The target is a YncE family protein from Peribacillus frigoritolerans.

Target sequence: MPPTADATAFPQLVGSEPYGAALSPDDKLLFASNKADHTIDVINVADHRIVKTIGGFKEPRQAIVFSQDGDQAYVLNRDLSIARVDVKTYTITDIIQDK

Starting binder sequence: DELVLLEAIIDDDDGTVGVTLVLLPDAPRPSIVEEELPIDPNAPPGGVRLDATLTTRSGREVVLRIRTEDDPSRNLVQVMEGDRVLAEQIVEAQ

Predicted structure:
């Protein structure tokens, strides 16, 4: 599965705001955004279980990327801010803004 | 070490793509562009639907290229800087 914000990774409908997803560099975790719930689900790839649902996002969009070492994840919000998530603790640790 | 967030939403009914690109360099702030652009509704399989230069708010230029796949519902979206592919995704039209 490609680590992209691709609506086909989630059998969601065409023509609405699709969920985004990204795979951690070690292939062990999938982060999936839930715009309506303002959350990111953290999914263990091996057993397909949700191990954490991270709240506190304002309106997460499709784009999610991991740092190369897998320790941080970056989630695009509707206002173009980027939430940085500590992957070890599943917490939002910074909001990066163009100002 | 640079991270790229790419969001591309293709609307074949409108003949447009909405693209949001964030480049997260080691520098103190992101380099961002968000645009809605027309795309070729009639490109053949493997054909180019869009080849456009995007300029981020900090003045950085990249090329956004969209090609159809053999399956016409699937599109290869690439962001390039010179010969380097910064990001690519397969995108189905909404």
């Amino acid at each position: 599965m490609p680590p992209t914000a691709d609506a086909t990774a989630f059998p969601q409908l065409v023509g609405s705001e699709p969920y985004g997803a990204a795979l951690s560099p070690d292939d062990k975790l999938l982060f999936a955004s839930n715009k309506a719930d303002h959350t990111i689900d953290v999914i263990n790839v091996a057993d397909h279980r949700i191990v954490k649902t991270i709240g506190g996002f304002k309106e997460p969009r499709q784009a999610i990327v991991f740092s190369q070492d897998g320790d941080q994840a970056y989630v695009l919000n509707r206002d173009l801010s980027i939430a940085r998530v500590d992957v070890k603790t599943y917490t939002i640790t910074d909001i990066i803004q163009d100002k | 070490d640079e991270l790229v967030l790419l969001e591309a939403i293709i609307d074949d009914d409108d003949g447009t793509v909405g693209v949001t690109l964030v480049l997260l360099p080691d520098a103190p702030r992101p380099s961002i562009v968000e645009e809605e652009l027309p795309i070729d509704p009639n490109a053949p399989p493997g054909g180019v639907r869009l080849d456009a230069t995007l300029t981020t708010r900090s003045g950085r230029e990249v090329v956004l290229r969209i090609r159809t796949e053999d399956d016409p519902s699937r599109n290869l979206v690439q962001v390039m800087e010179g010969d380097r592919v910064l990001a690519e995704q397969i995108v189905e039209a909404q």

All structures and binding changes here are computed predictions, not measurements.

## Mutant 1

Problem: The starting binder is our baseline. Its Val4, Leu6 and Arg29 only graze the target's Val65, Ala63 and Asp98, respectively. What do the substitutions V4A, L6Y and R29A do to predicted affinity?

Solution: They reduce it sharply, and no reliable bound structure emerges. Such faint contacts do not explain the loss. Side chains alternate faces along a strand, so positions 4 and 6 may instead support the binder's own fold.

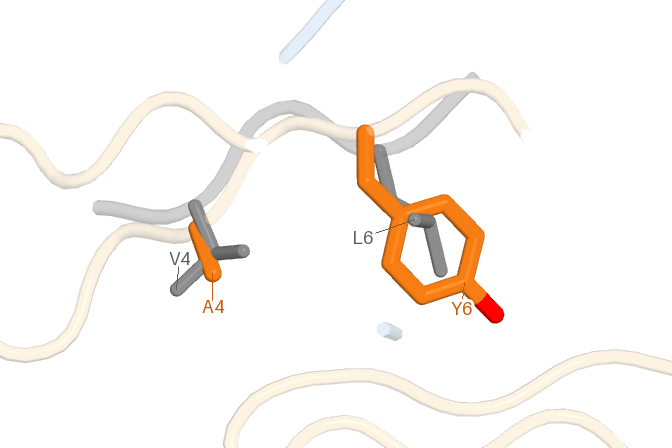
L6Y and V4A, with old side chains gray and new ones orange; no target residue, otherwise blue, is close enough to draw. The close-ups each come from a single predicted structure, whose polar contacts are dashed; some don't hold up in repeat predictions, and the text doesn't count them.

## Mutant 2

Problem: In the binder's first strand, Leu5 rests against the target's Ala63, Val65, Tyr74 and Leu76. In its third, Ile32 touches target Asp98. Is the L5F, I32Y mutant predicted to bind worse than the baseline?

Solution: Yes, it is worse. Phe5 keeps leucine's partners and adds target Ile82, while Tyr32 moves to target Leu80. Binder Leu24 loses target Tyr74, suggesting that the rings disturb the neighboring fit.

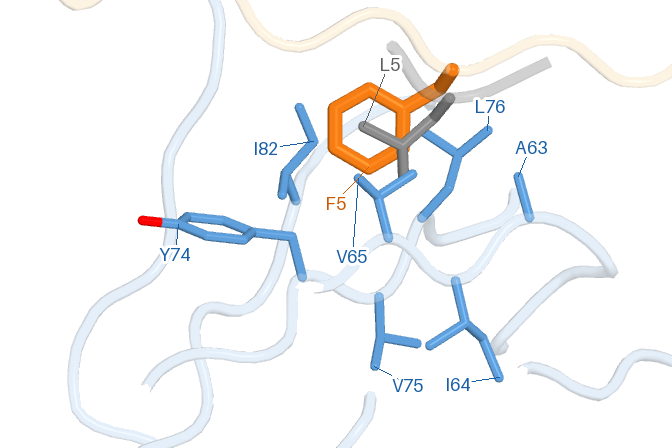
L5F beside target Ala63, Val65, Tyr74, Leu76 and Ile82.

## Mutant 3

Problem: Binder Leu5 sits on that largely hydrophobic patch, while Ile9 and Ala93 have no lasting target contact. Describe the change in predicted affinity from L5F, I9R and A93V.

Solution: Predicted affinity falls. Phe5 trades target Leu76 for Ile82, which binder Val22 and Pro30 both lose. The ring may crowd its neighbors, though Arg9 and Val93, still without steady contacts, could act indirectly.

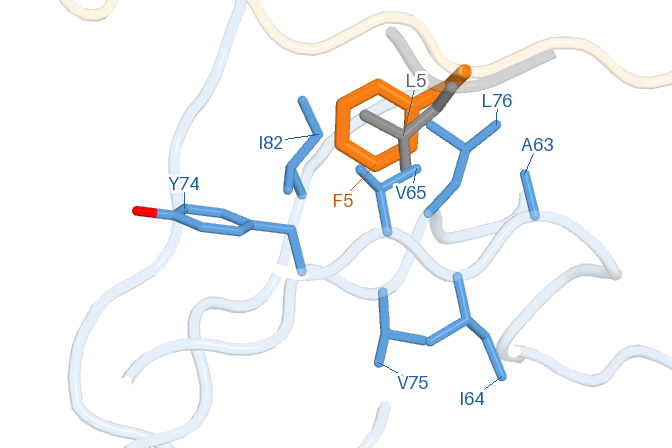
L5F among target Ala63, Val65, Tyr74, Leu76 and Ile82.

## Mutant 4

Problem: Binder Asp1 and Leu6 brush the target's Gln68 and Ala63, and the loop residue Arg57 forms a salt bridge with target Asp98. What are D1P, L6F and R57H expected to do to affinity?

Solution: They leave it about the same, so the baseline stays. Pro1 and Phe6 remain marginal contacts, and His57 hydrogen-bonds to Asp98. A polar partner may be enough here, and position 6 can evidently accommodate a nonpolar ring.

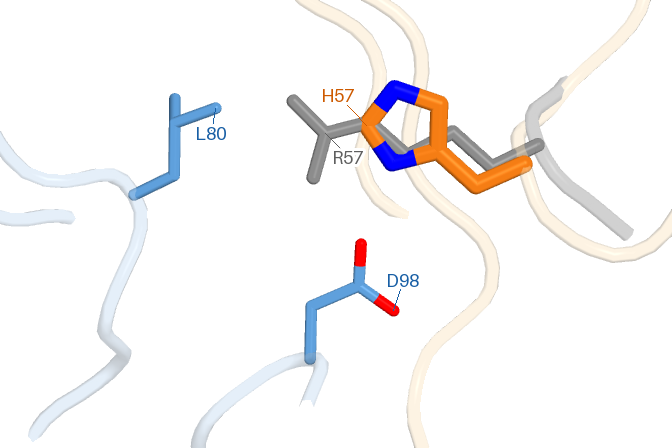
R57H near target Leu80 and Asp98.

## Mutant 5

Problem: Leu24, in the binder's second strand, leans on target Tyr74, and binder Ile32 meets target Asp98. Is the L24W, I32F mutant a weaker predicted binder than the baseline?

Solution: Yes, it is weaker. Trp24 adds target Ile96 and Phe32 adds target Leu80, but binder Pro30 loses target Gln97 and Asp98. The extra bulk may displace the loop between the two rings.

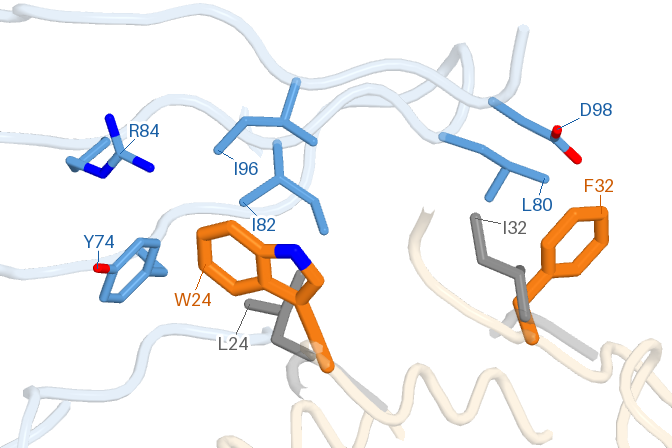
L24W and I32F with target Tyr74, Leu80, Ile82, Ile96 and Asp98.

## Mutant 6

Problem: Binder Leu5 covers the patch around target Val65, Val22 touches target Ile82, and Arg29 skims target Asp98. How does predicted affinity change with L5E, V22Y and R29S?

Solution: It falls steeply, and the model cannot place the binder with confidence. Burying glutamate against nonpolar side chains is a likely cost, since its charge must give up water. Tyr22 may also be too large.

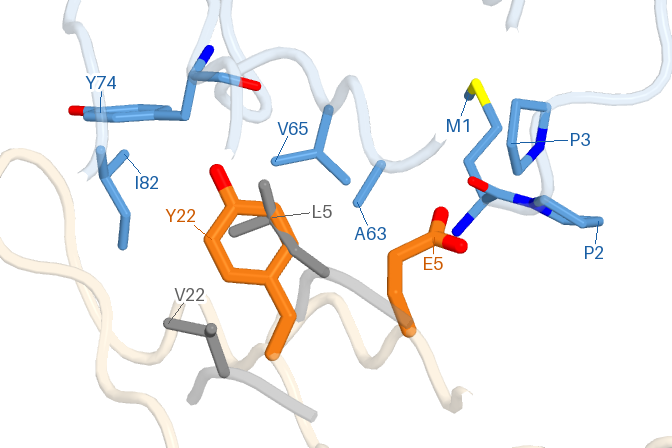
L5E and V22Y near target Ala63, Val65, Tyr74 and Ile82.

## Mutant 7

Problem: The binder's Asp1 and Leu6 make only glancing contact with target Gln68 and Ala63. What do D1E and L6R do to predicted affinity?

Solution: They reduce it greatly, leaving no trustworthy complex. D1E is a mild change at the chain's tip, so suspicion falls on Arg6, which may push a charge into the binder's interior. The pair does not isolate it.

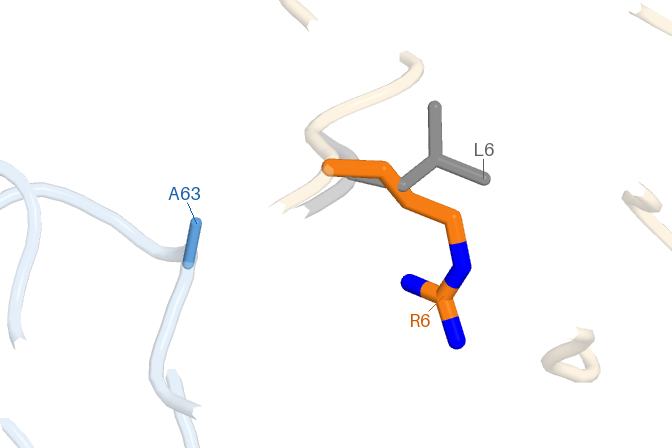
L6R beside target Ala63.

## Mutant 8

Problem: In a binder loop, Pro30 lies against the target's Ile82, Ile96, Gln97 and Asp98. Binder Glu92 has no steady partner. Is the P30R, E92Q mutant predicted to bind worse than the baseline?

Solution: No, it is better, and it becomes the baseline. Arg30 forms a salt bridge with Asp98 and a hydrogen bond to the backbone of target Leu80, neither of which proline's side chain can offer. Gln92 just grazes target Met1, so arginine seems the likelier contributor. Binder Leu5 also shifts from target Leu76 to Ile64 and Ile82.

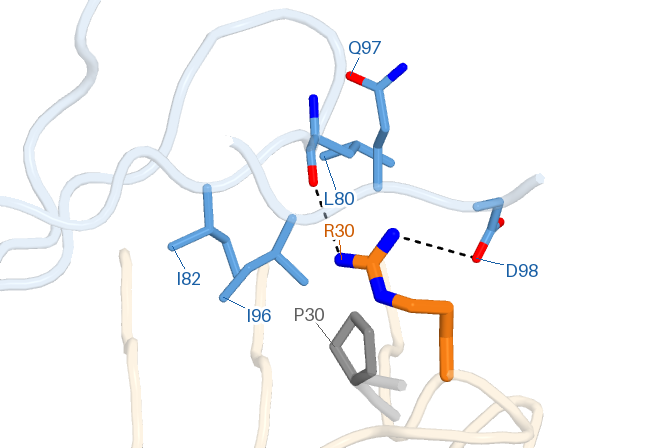
P30R with target Leu80, Ile82, Ile96, Gln97 and Asp98.

## Mutant 9

Problem: Binder Leu6 brushes target Ala63, Glu34 in the third strand pairs with the charge of target Arg61, and Gln89 touches target Thr4. Describe the predicted effect of L6K, E34L and Q89I on affinity.

Solution: Predicted affinity drops sharply, with no dependable binding geometry. Leu34 cannot form a salt bridge, but a positive charge at position 6 again accompanies a collapse, so Lys6 may be the larger problem.

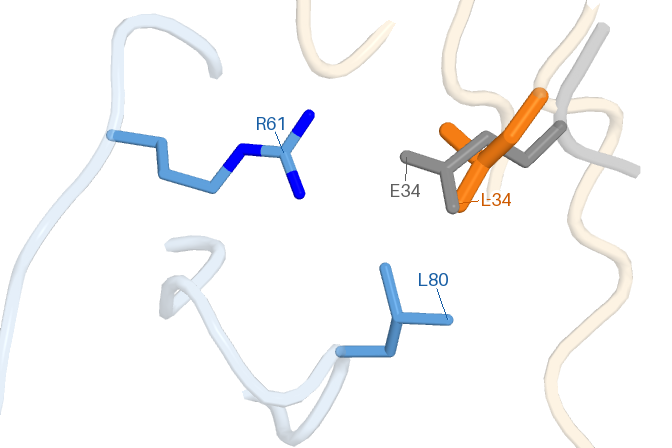
E34L, overlaid on the baseline's pose, near target Arg61 and Leu80.

## Mutant 10

Problem: Binder Leu5 now nestles among the target's Ala63, Ile64, Val65, Tyr74 and Ile82. Binder Leu6 and Gln92 skim target Ala63 and Met1. What do L5E, L6V and Q92D do to predicted affinity?

Solution: They reduce it severely, and no convincing complex forms. Glu5 recurs from mutant 6 with different companions, strengthening the inference that this patch disfavors charge.

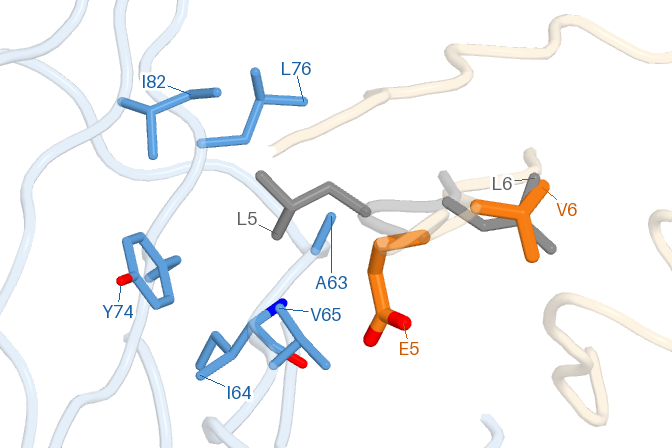
L5E and L6V, overlaid on the baseline's pose, with target Ala63, Val65, Tyr74 and Ile82.

## Mutant 11

Problem: Binder Asp1 hardly reaches target Gln68, and binder Glu34 has its salt bridge to target Arg61. Is the D1E, E34D mutant worse in predicted binding than the baseline?

Solution: No, it is better, and both substitutions carry forward. The longer Glu1 meets the target's Ser67 and Gln68 and hydrogen-bonds to the Gln68 backbone, plausibly securing the binder's tip. The shorter Asp34 gives up the salt bridge and rests on target Leu80, so that bridge appears dispensable. Glu1's presence here also points back to Arg6 in mutant 7.

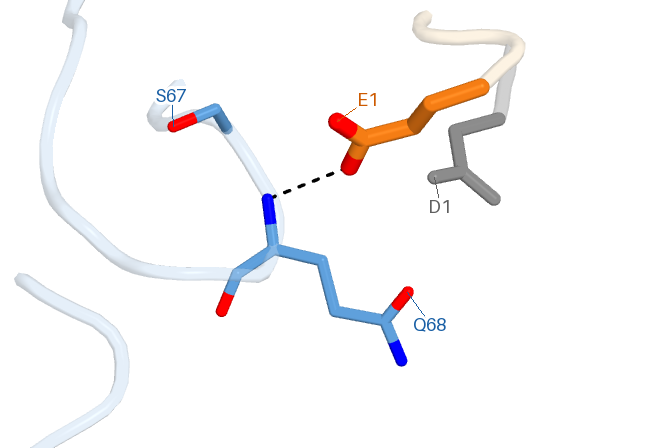
D1E beside target Ser67 and Gln68.

## Mutant 12

Problem: Binder Leu5 fills the hydrophobic patch. On the same strand, Glu7 forms a salt bridge with target Arg61 and a hydrogen bond to the backbone of target Gln62. Describe the change in predicted affinity from L5K and E7D.

Solution: It falls a long way, and the binder's placement becomes uncertain. Asp7 preserves its charge, whereas Lys5 brings one to a nonpolar surface. Position 5 probably tolerates neither sign.

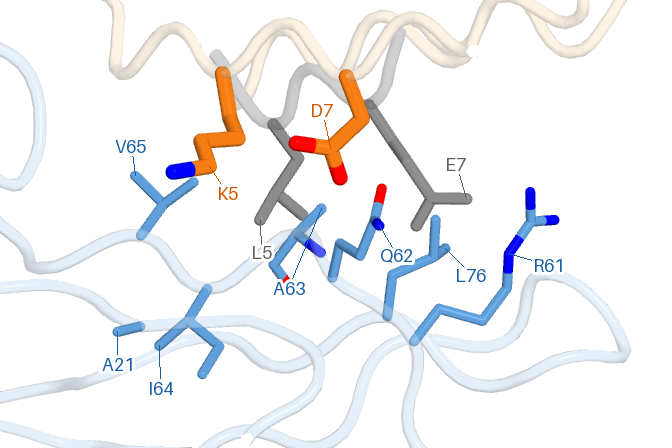
L5K and E7D with target Arg61, Gln62, Ala63, Val65 and Leu76.

## Mutant 13

Problem: Binder Leu5 spans the target's Ala63, Ile64, Val65, Tyr74 and Ile82, while the terminal Gln94 grazes target Gln62. What are L5I and Q94Y predicted to do to affinity?

Solution: They reduce it. Ile5 retains only Val65 and Ile82, and Tyr94 finds no stable partner. Isoleucine branches closer to the backbone than leucine, so shape seems to matter alongside hydrophobicity.

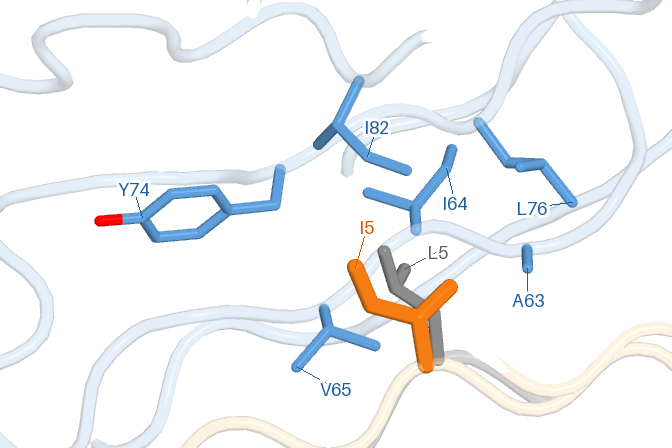
L5I among target Ala63, Ile64, Val65, Tyr74 and Ile82.

## Mutant 14

Problem: Binder Leu6 brushes target Ala63, and Glu7 engages the target's Arg61 and Gln62. Is the L6A, E7D mutant expected to bind worse than the baseline?

Solution: Yes, it is worse. Ala6 still brushes Ala63 and Asp7 keeps glutamate's interactions, but the binder shifts position. The shorter acid may pull the strand over, or alanine may leave a gap within the binder.

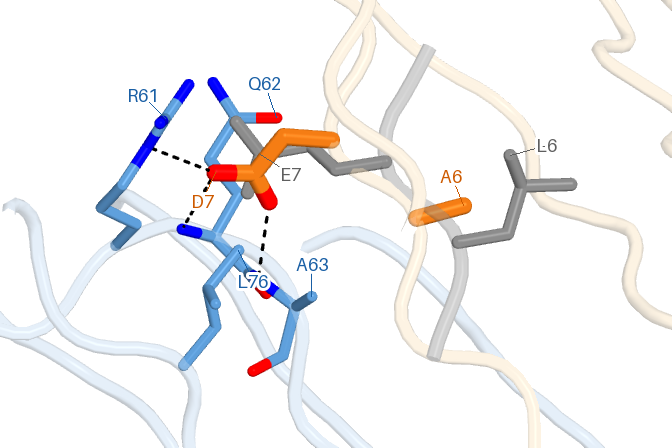
E7D and L6A near target Arg61, Gln62, Ala63 and Leu76.

## Mutant 15

Problem: The binder's loop residue Asp14 has no steady target contact, its Leu24 touches target Tyr74, and its Ile32 now lies against target Leu80. How does predicted affinity change with D14P, L24M and I32T?

Solution: Predicted affinity rises, making this mutant the baseline. Flexible Met24 reaches both Tyr74 and target Ile82, and the hydroxyl of Thr32 suits target Asp98, forming a hydrogen bond. Binder Ala27 and Pro28 settle onto target Tyr74 and Ile96. Pro14 has no steady contact but may stiffen its loop. No substitution can take sole credit.

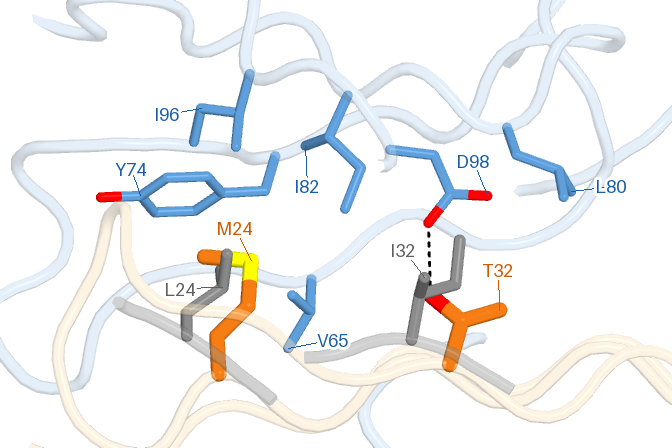
L24M and I32T with target Tyr74, Leu80, Ile82 and Asp98.

## Mutant 16

Problem: Binder Val4 skims the target's Pro3 and Val65, Leu5 occupies its patch, and Met24 bridges target Tyr74 and Ile82. What do V4A, L5F and M24S do to predicted affinity?

Solution: They reduce it greatly. Phe5 keeps leucine's partners and Ala4 still skims Val65, but Ser24 loses contact. The binder shifts, and its Glu1 releases target Ser67 and Gln68. Serine is probably too small and polar to replace methionine, though the other changes may contribute.

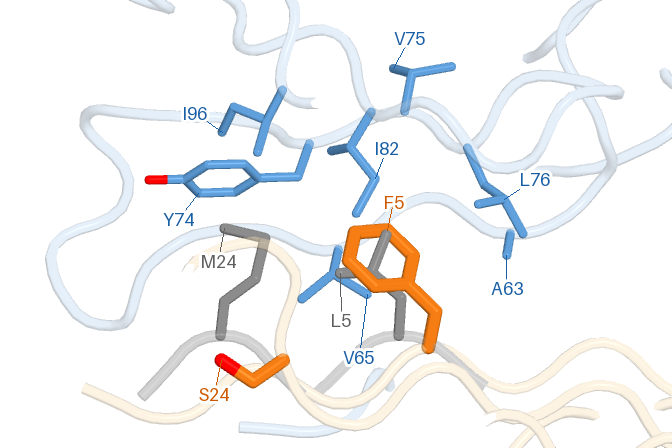
L5F and M24S with target Ala63, Val65, Tyr74, Leu76 and Ile82.

## Mutant 17

Problem: Binder Val22 and Met24 share target Ile82, Met24 also touches target Tyr74, and binder Arg57 pairs with target Asp98. Is the V22A, M24D, R57P mutant a weaker predicted binder than the baseline?

Solution: Yes, far weaker. Ala22 scarcely reaches Ile82, Asp24 and Pro57 have no lasting partners, and the binder moves, detaching its Glu1. Losing hydrophobic cover and a salt bridge together likely explains the drop.

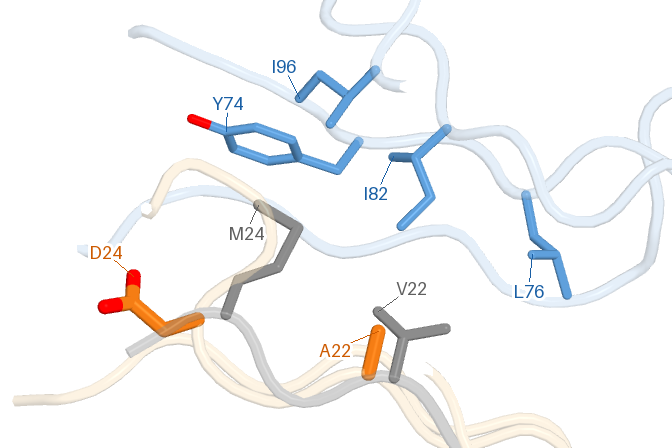
M24D and V22A near target Tyr74, Leu76, Ile82 and Ile96.

## Mutant 18

Problem: Binder Ile10 has no steady target contact, while Met24 lies across target Tyr74 and Ile82. Describe the change in predicted affinity from I10L and M24D.

Solution: Predicted affinity falls. Neither new residue holds the target, and binder Pro25 and Asp26 move onto Tyr74, apparently without compensating. Since I10L is conservative, this more clearly suggests that position 24 needs a nonpolar side chain.

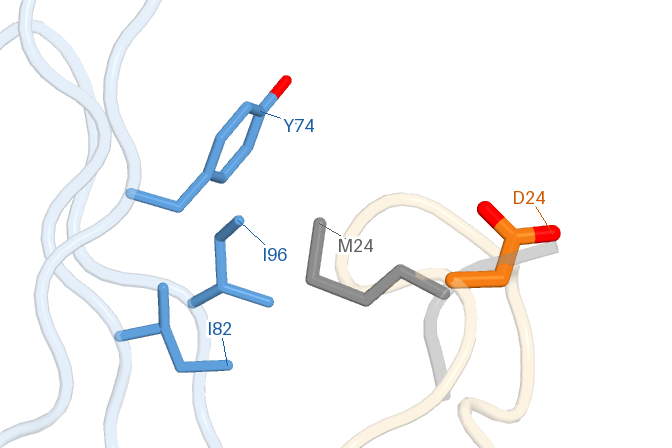
M24D beside target Tyr74, Ile82 and Ile96.

## Mutant 19

Problem: In the binder's second strand, Thr20 hydrogen-bonds to target Arg61 and touches target Leu76. Binder Gln89 grazes target Thr4. What do T20W and Q89M do to predicted affinity?

Solution: They reduce it sharply. Trp20 loses both of threonine's partners and lies against target Leu80, while Met89 has no steady contact. The site beside Arg61 probably suits a small hydroxyl-bearing residue better than a large ring.

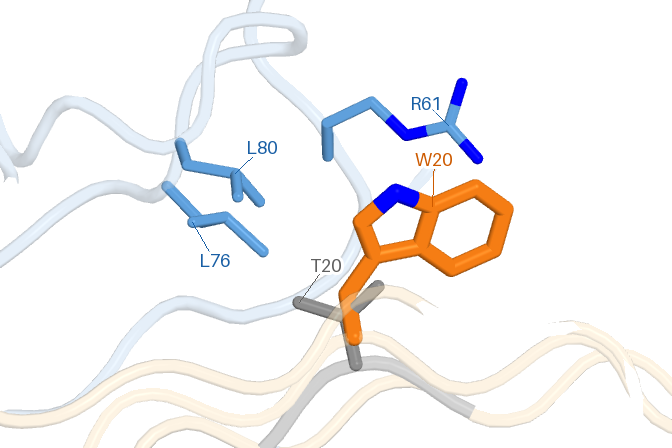
T20W with target Arg61, Leu76 and Leu80.

## What the target wants

Mutant 15 is the best design overall, carrying D1E, D14P, L24M, P30R, I32T, E34D and E92Q. It is predicted to bind far better than the starting binder, with a confidently modelled interface.

Final sequence: EELVLLEAIIDDDPGTVGVTLVLMPDAPRRSTVDEELPIDPNAPPGGVRLDATLTTRSGREVVLRIRTEDDPSRNLVQVMEGDRVLAEQIVQAQ

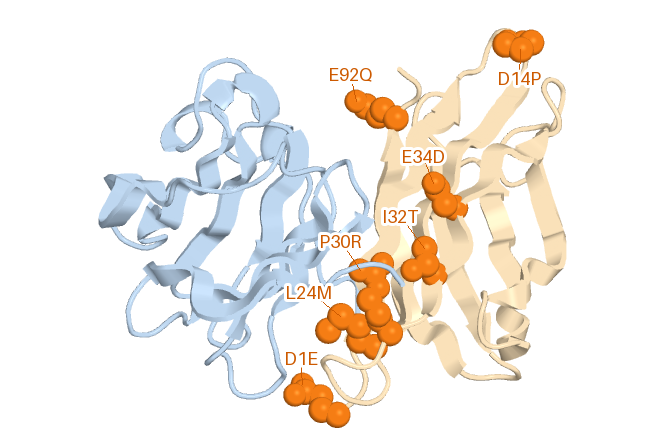
The final complex, with the target pale blue, the binder pale orange and side chains that differ from the start as orange spheres.

The predictions favor moderately sized nonpolar side chains over the target's hydrophobic strands. Binder Leu5 is central, covering target Ala63, Val65, Tyr74, Leu76 and Ile82. Binder Leu3, Val22 and Met24 extend that cover over Tyr74 and Ile82.

Around this center, the predictions favor matched polar partners. Target Arg61 takes an acid at binder position 7 and a small hydroxyl at 20. Target Asp98 takes binder Arg30, Thr32 and Arg57, although histidine appears tolerable at 57. Binder Glu1 reaches the target's Ser67 and Gln68.

They disfavor charge at binder positions 5, 6 and 24, small replacements at 24, and large rings at 5, 20, 22, 24 and 32. Positions 4 and 6 seem to need nonpolar bulk despite their slight target contact. Because every mutant combines substitutions, these preferences remain inferences, firmest where a pattern recurs.